# Designing an antibody Fv against a DUF2249 domain-containing protein

The target was a bacterial DUF2249 domain-containing protein: MSDTEQVLDVRNEPPFRRHELIFRTYQALQPGEGFLLVNDHDPKPLYYQFSAEHAGEFTWDYVETGPDVWRVRIGRTAP

The starting Fv, with VH and VL each numbered sequentially: VH: EVQLQQSGAELVRPGASVKLSCTASGFTTSSDYSHWVKQRPEQGLEWIGRIQYLFGDTRYAPKFQDKATITADTSSNTAYLQLSSLTSEDTAVYYCTRFGLFDDKPQFYWGQGTTLTVSS VL: DIQMTQTTSSLSASLGDRVTISCRASQDIKGYLNWYQQKPDGTVKLLIYYADNLNSGVPSRFSGSGSGTDYSLTISNLEQEDIATYFCQQLYNGPRTFGGGTKVEIK

Structure prediction before any mutation:
């Protein structure tokens, strides 16, 4: 099943690599596509950066809200 | 501590072009963004546009779409603002900013500003 | 374009006063608003991001509030170093427009 939703679990990544991996995954999305971010804390600072830099171009949907595991579906808006 | 150092003041004639620079020192990441902002006393602050270092992706305010070109060199941590076909309306102080996340914490910086004077 | 209005262009206050600076958007900006401080020498710093989040290193006497179209920056206890011009900026849509600024002076 080659078309399953991409999961990006950054919990095993060093902190200095997490942000770049997230933006590379986002950049590869087509309109209407998304990925599931799995993080060990609320990625609220990342939300603020997406809001500041990609307003109107992205979607952000919390799927799981901790306390130990945070899952957020991040997507590119459909046409 | 990150500091943004902008290029020096410019005095140029109408019709010329100029390229302003903004270089970060200290720890930065390629996933940062830089913005350019124009300030005139009577016009306040105007957002020109921004660039993402990682991919060179840009966004511009419509007013500046045909005036400004924003570029970056990730290897030197430098963003550039090129302004073309200069007129007296381009006389202003130009600020760069840099926004990124380090260890998932916001990092917000402004440069010291570059004064551009367009004079015949 | 979304217009940002700071109706007070200049105010004078005494040391220790509580100062509130207002910013109104021409449409709902969903909290996507920053506050900046520009000192007389031209240096600019971010104070508040996303309406009410205090930026790292900014004194706790600064706070932001508001939603929808109406936003405020409050300085709970004015100090000499707070002499500056304060700008709001919306980041919701289109060009990231700024308010006209509010200059704060000490009486």
């Amino acid at each position: 099943m080659s078309d399953t939703e991409q999961v990006l679990d950054v919990r095993n990544e060093p902190p200095f690599r997490r942000h770049e991996l997230i933006f590379r995954t986002y950049q590869a999305l087509q309109p209407g596509e998304g990925f599931l971010l799995v993080n060990d804390h609320d990625p609220k600072p990342l939300y603020y950066q997406f809001s500041a830099e990609h307003a109107g171009e992205f979607t952000w949907d919390y799927v799981e809200t901790g306390p130990d595991v945070w899952r957020v579906r991040i997507g590119r808006t459909a046409p | 501590e990150v500091q943004l150092q902008q290029s020096g003041a410019e005095l140029v004639r109408p019709g010329a072009s100029v390229k302003l620079s903004c270089t970060a020192s200290g720890f930065t990441t390629s996933s940062d963004y830089s913005h350019w902002v124009k300030q005139r006393p009577e016009q306040g602050l105007e957002w020109i546009g921004r660039i993402q270092y990682l991919f060179g992706d840009t966004r511009y305010a419509p007013k500046f779409q045909d005036k400004a070109t924003i570029t970056a060199d990730t290897s030197s941590n430098t963003a550039y603002l090129q302004l073309s076909s200069l007129t007296s309306e381009d006389t202003a102080v130009y600020y760069c900013t840099r926004f990124g996340l380090f260890d998932d914490k916001p990092q917000f910086y402004w440069g010291q500003g570059t004064t551009l004077t367009v004079s015949s | 374009d979304i217009q940002m209005t700071q109706t007070t262009s200049s105010l004078s206050a005494s040391l220790g006063d509580r100062v509130t600076i207002s910013c109104r958007a021409s449409q709902d900006i969903k909290g996507y608003l920053n506050w900046y401080q520009q000192k007389p020498d031209g240096t600019v710093k971010l104070l508040i991001y996303y309406a009410d989040n205090l930026n790292s290193g900014v004194p706790s006497r600064f706070s932001g509030s508001g939603s929808g179209t109406d936003y405020s920056l409050t300085i709970s206890n004015l100090e000499q170093e707070d002499i500056a011009t304060y700008f709001c900026q919306q980041l919701y849509n289109g060009p990231r427009t700024f308010g006209g600024g509010t200059k704060v002076e000490i009486k």

All structures and binding effects here were computed, and none was tested by experiment.

## The central contacts and the VL edge

Round 1 made VH Y33→F + R50→F + R59→A. The tyrosine had hydrogen-bonded to target H54, and the arginines had formed salt bridges with target E53 and E57. Predicted binding fell sharply against the parent sequence, the best design so far. The variant could not be placed reliably, perhaps because it gave up these polar anchors together.

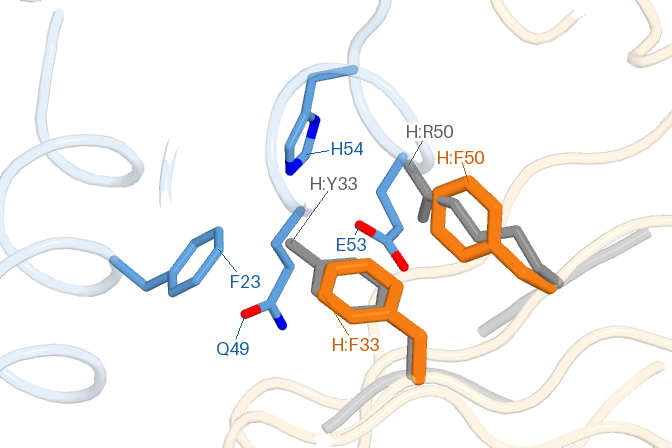
VH Y33→F and R50→F near target F23, E53 and H54, with old side chains gray, new ones orange and target residues blue. These views use one predicted model apiece and draw its polar contacts as dashes; the text goes by what most predictions agree on, which may be fewer bonds.

Round 2 made VH F99→A + VH L101→T + VL Y50→M. The phenylalanine had covered target Q49, A52 and E53, the leucine had met target H19, P45, L46 and Q49, and the tyrosine had hydrogen-bonded to target Y47. The predicted effect was unfavorable. Alanine hardly reached the target and methionine lacked the hydrogen bond, losses that probably outweighed threonine's new bonds to target H19 and Q49.

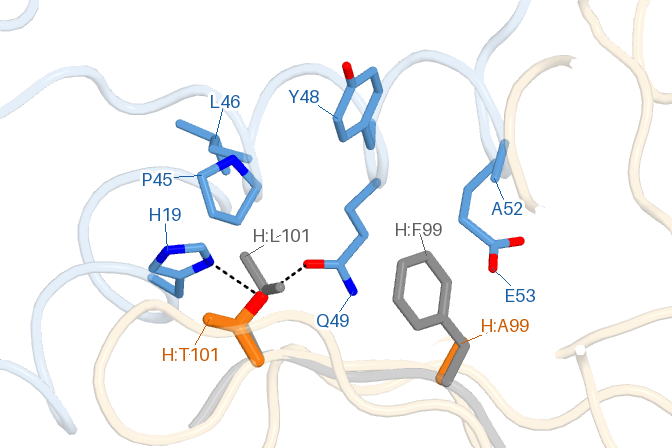
VH L101→T and F99→A near target H19, P45, Q49 and E53.

Round 3 made VL N53→W, replacing a hydrogen-bond partner of target Y48. This was expected to weaken the complex. Tryptophan lay against target K44 instead, and VL Y50 lost target Y47, suggesting that the bulky ring disturbed its neighbors.

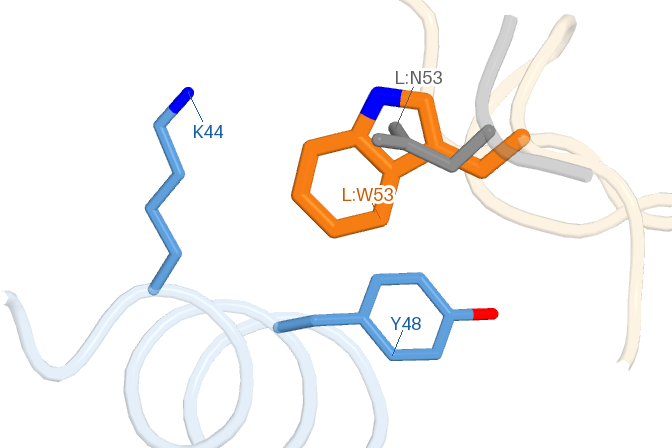
VL N53→W near target K44 and Y48.

## The helices carrying target F23 and Q49

Round 4 made VH F55→H, where phenylalanine had rested against target F23, R24 and Q27. Modeled binding went down. Histidine kept only target Q27, so the smaller, more polar ring probably covered this helix less well.

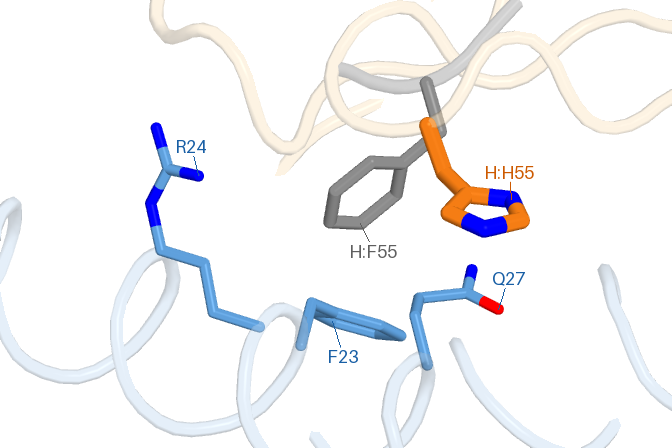
VH F55→H near target F23, R24 and Q27.

Round 5 made VH S31→T at a serine that had touched target H19. The computed effect was favorable, and the mutation entered the parent sequence. Threonine contacted target H19, E20 and F23, while its backbone hydrogen-bonded to target Q49. Its extra methyl group likely filled a small gap.

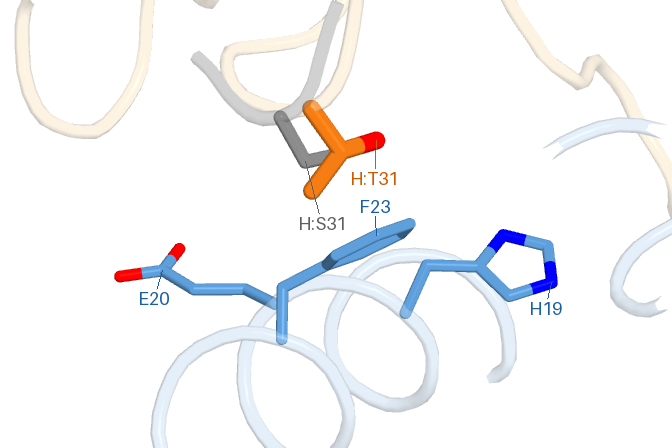
VH S31→T near target H19, E20 and F23.

Round 6 made VH Q52→F + L101→I + P106→L. The glutamine had grazed target F23 and the proline target P45, while the leucine had sat among target H19, P45, L46 and Q49. The set was expected to strengthen the complex and was carried forward. Phenylalanine now pressed on target F23, isoleucine kept the existing partners, and the new leucine covered target P45 and Y48. Added nonpolar contact plausibly outweighed the lost salt bridge between VH R50 and target E53, though no single mutation could be credited.

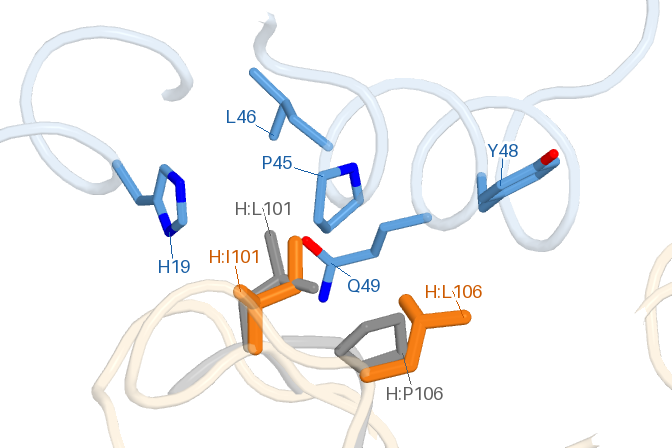
VH L101→I and P106→L near target H19, P45, Y48 and Q49.

Round 7 made VH T31→I + VL Y50→K + VL Y92→A. The threonine had met target H19, E20 and F23, VL Y50 had leaned on target Y48, and VL Y92 had brushed target A55. Predicted binding dropped. Those contacts persisted and lysine added target S51, so the contacts did not explain the decline.

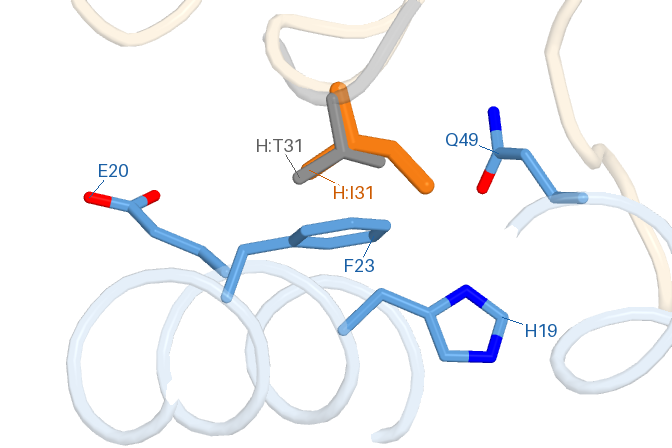
VH T31→I near target H19, E20, F23 and Q49.

Round 8 made VH T31→K alone, at the same site against target H19, E20 and F23. The modeled effect was strongly unfavorable. Lysine gained a salt bridge with target E20 but lost the other two residues and the backbone bond to target Q49. A long, charged side chain apparently could not replace the close fit.

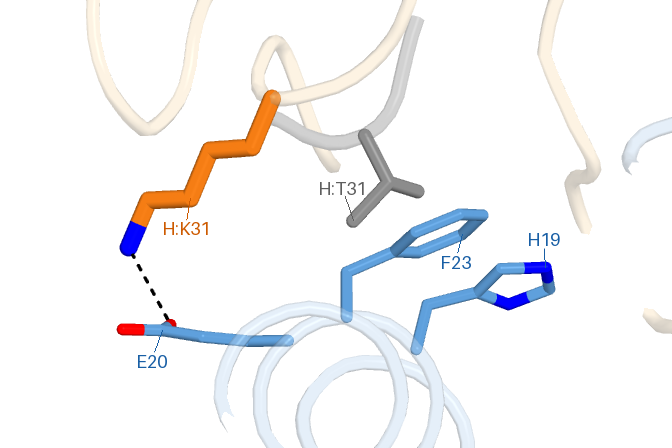
VH T31→K near target H19, E20 and F23.

## From target H41 to E57

Round 9 made VH D104→N + VL N53→V + VL L91→S. The aspartate and asparagine had hydrogen-bonded to target H41 and Y48, respectively, and the leucine had touched target A52. Binding was expected to stay about the same, and the parent sequence was retained. Both bonds disappeared, but the new residues still contacted target P45, Y48 and A52. The bonds may have contributed little, or the mutations may have offset one another.

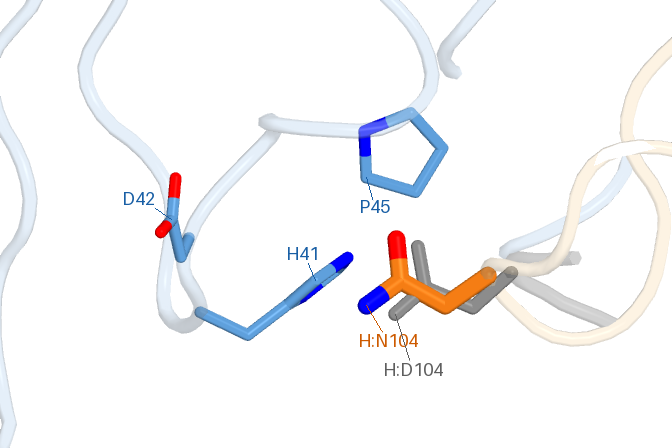
VH D104→N near target H41, D42 and P45.

Round 10 made VH R50→Q at an arginine that by then only skimmed target E53 and H54. Computed binding fell steeply. Glutamine still grazed target E53, while VH H35 lost its packing there. These small changes hardly explained so large a drop, but positive charge near that glutamate may have mattered even without a salt bridge.

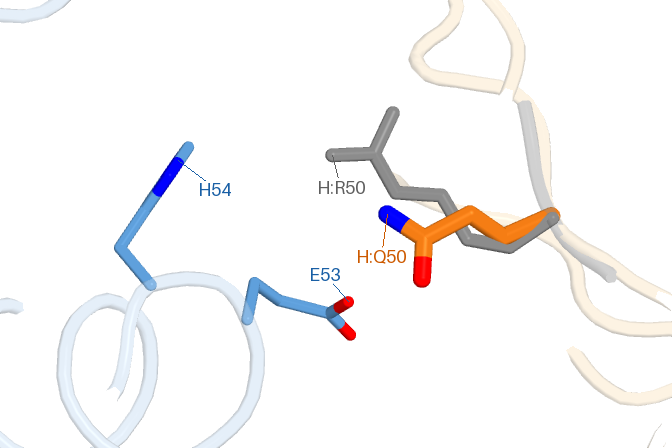
VH R50→Q near target E53 and H54.

Round 11 made VH R50→I + VH F55→S + VL Y32→F. The arginine had lain near target E53, the phenylalanine on target F23, R24 and Q27, and the tyrosine on target S51 and A55. The predicted effect was highly unfavorable. No dependable pose emerged, although the first two positions had each been sensitive when mutated alone.

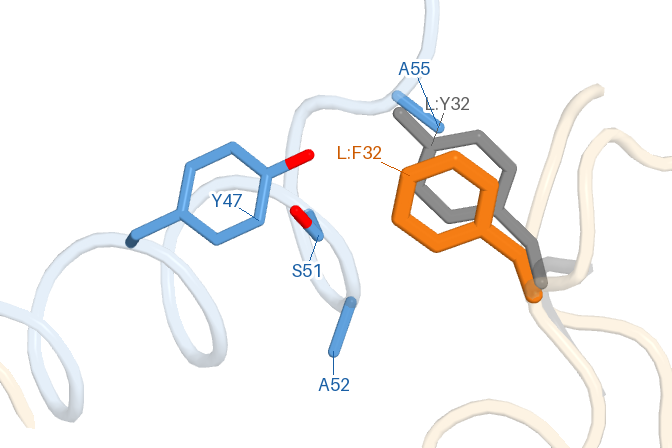
VL Y32→F, overlaid on the parent's pose, near target Y47, S51, A52 and A55.

## The VH loops across both helices

Round 12 made VH T31→N + F55→A + F99→N. The first two residues had flanked target F23, and the third had covered target Q49, A52 and E53. This was expected to weaken the complex greatly. VH N31 lost target E20 and the backbone bond, and VH A55 scarcely reached target Q27, whereas VH N99 hydrogen-bonded to target Q49 and E53. Poorer coverage of the helix bearing target F23 was a likely cause.

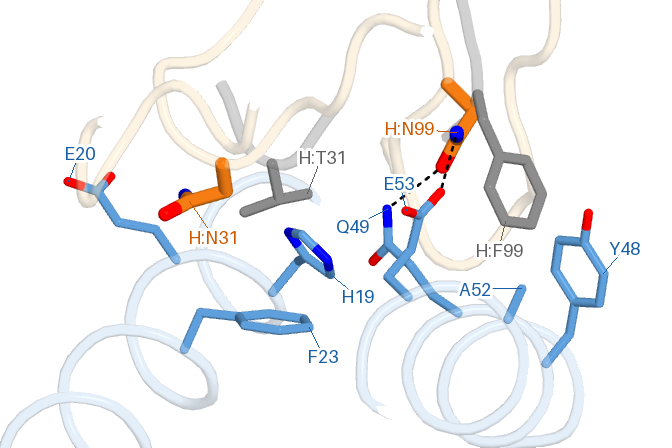
VH T31→N and F99→N near target H19, F23, Q49 and E53.

Round 13 made VH R50→S + R59→E + L106→Y. VH R50 had bordered target E53, VH R59 had paired with target E57, and the leucine had covered target P45 and Y48. Predicted binding fell far below that of the parent sequence. The pose was too uncertain to assign contacts, but removing positive charges and adding a negative one beside two glutamates probably hurt.

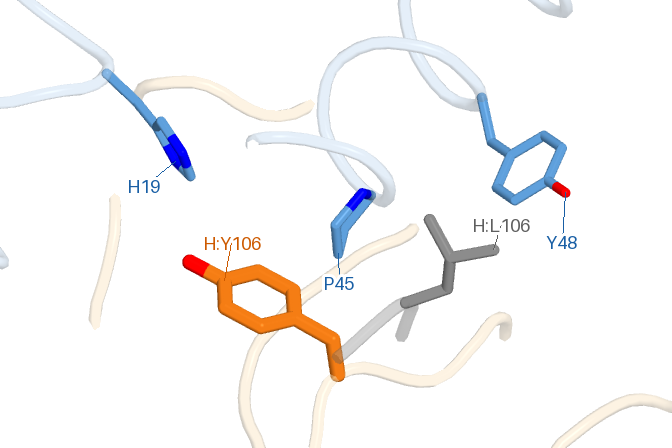
VH L106→Y, overlaid on the parent's pose, near target H19, P45 and Y48.

Round 14 made VH F55→I + VL N53→L + VL R96→E. The phenylalanine had spanned target F23, R24 and Q27, while the asparagine had hydrogen-bonded to target Y48 and the arginine to the backbone of target E53. The computed effect was very unfavorable. Isoleucine kept only target Q27, leucine found no stable partner, and glutamate merely brushed target A52. Lost aromatic contact and repulsion from target E53 may both have contributed.

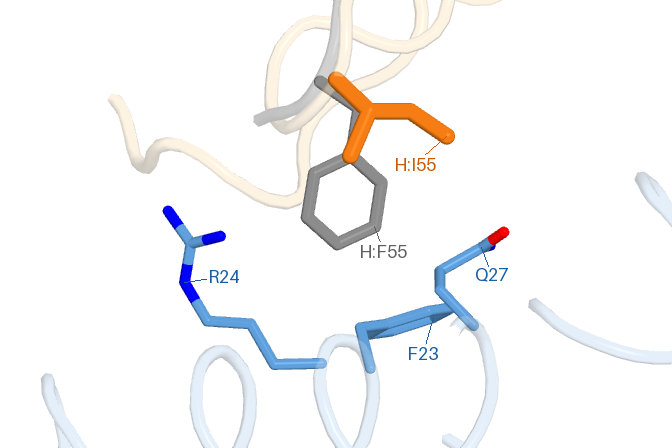
VH F55→I near target F23, R24 and Q27.

Round 15 made VH F99→N + VH D104→N + VL N53→V. The phenylalanine had lain over target Q49, A52 and E53, and the other two residues had hydrogen-bonded to target H41 and Y48. The combination was expected to strengthen the complex and became the parent sequence. VH N99 hydrogen-bonded to target Q49 and E53, VH N104 touched target P45, and VL V53 rested on target Y48.

The last two mutations had appeared in the neutral round 9, which suggested that the gain came from an amide at VH 99 matching its polar neighbors. That round had also changed VL L91, however, so the comparison did not isolate the cause. In round 12, any benefit from VH N99 was presumably masked by the accompanying mutations.

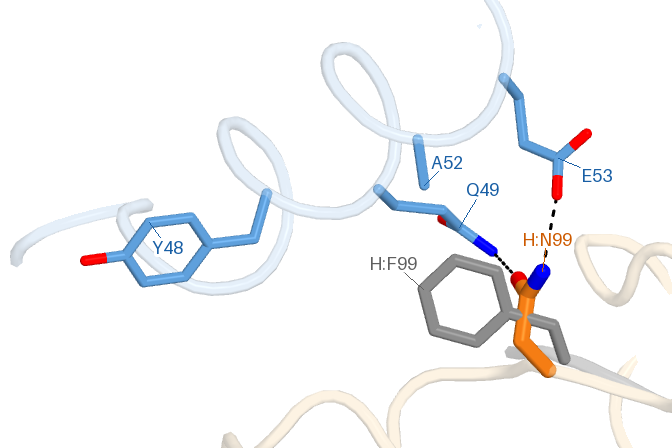
VH F99→N near target Y48, Q49, A52 and E53.

Round 16 made VH S30→D + F55→Y + L106→T. The serine had grazed target E20, the phenylalanine had covered target F23, R24 and Q27, and the leucine had met target Y48 and Q49. Modeled binding dropped sharply. Aspartate made no lasting contact, tyrosine lost target F23, threonine hardly reached the surface, and VH N99 lost its bond to target Q49. Thinner packing on both helices was a plausible reason.

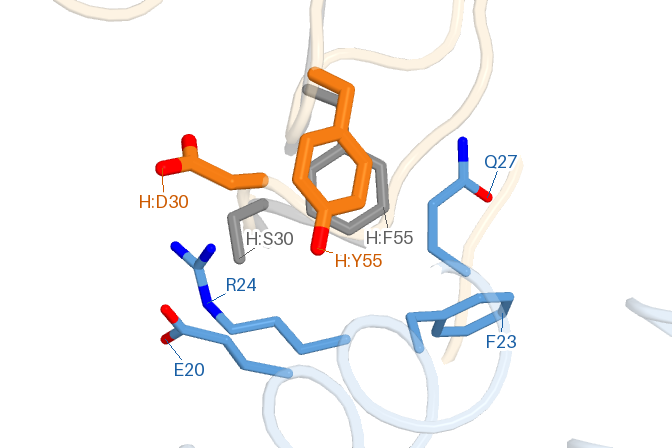
VH F55→Y and S30→D near target E20, F23, R24 and Q27.

## The whole interface

The best design came from round 15 and was predicted to bind far better than the start. It carried VH S31→T + Q52→F + F99→N + L101→I + D104→N + P106→L, together with VL N53→V.

Its sequence: VH: EVQLQQSGAELVRPGASVKLSCTASGFTTSTDYSHWVKQRPEQGLEWIGRIFYLFGDTRYAPKFQDKATITADTSSNTAYLQLSSLTSEDTAVYYCTRNGIFDNKLQFYWGQGTTLTVSS VL: DIQMTQTTSSLSASLGDRVTISCRASQDIKGYLNWYQQKPDGTVKLLIYYADVLNSGVPSRFSGSGSGTDYSLTISNLEQEDIATYFCQQLYNGPRTFGGGTKVEIK

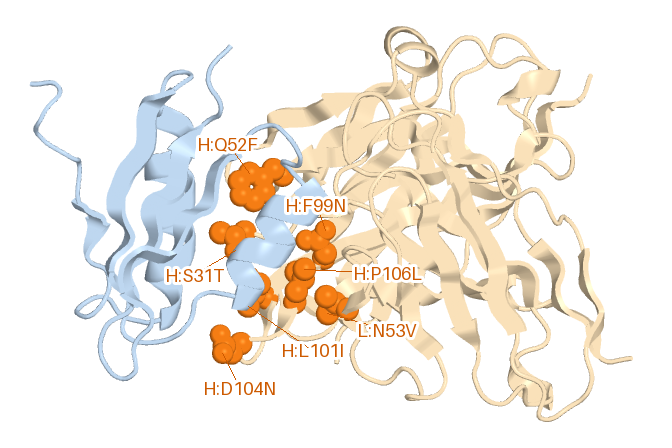
The final complex, with the target pale blue, the binder pale orange and side chains that differ from the start as orange spheres.

On the helix running through target H19, F23 and Q27, the predictions favored close packing by threonine at VH 31, phenylalanines at VH 52 and 55, and leucine at VH 54. Around target P45 and Y48, the preferred design used aliphatic side chains at VH 101, VH 106 and VL 53, alongside tyrosines at VL 49 and 50.

From target Q49 to E57, the predictions favored hydrogen-bonding side chains at VH 33, 35 and 99, with arginines at VH 50, VH 59 and VL 96 facing the acidic surface. Many of these preferences rested on combined mutations or on contacts alone.

The clearest things to avoid, each predicted to weaken binding by itself, were lysine at VH 31, glutamine at VH 50, histidine at VH 55 and tryptophan at VL 53. Every variant that replaced VH R50 or VH F55 was predicted to bind less well than its parent.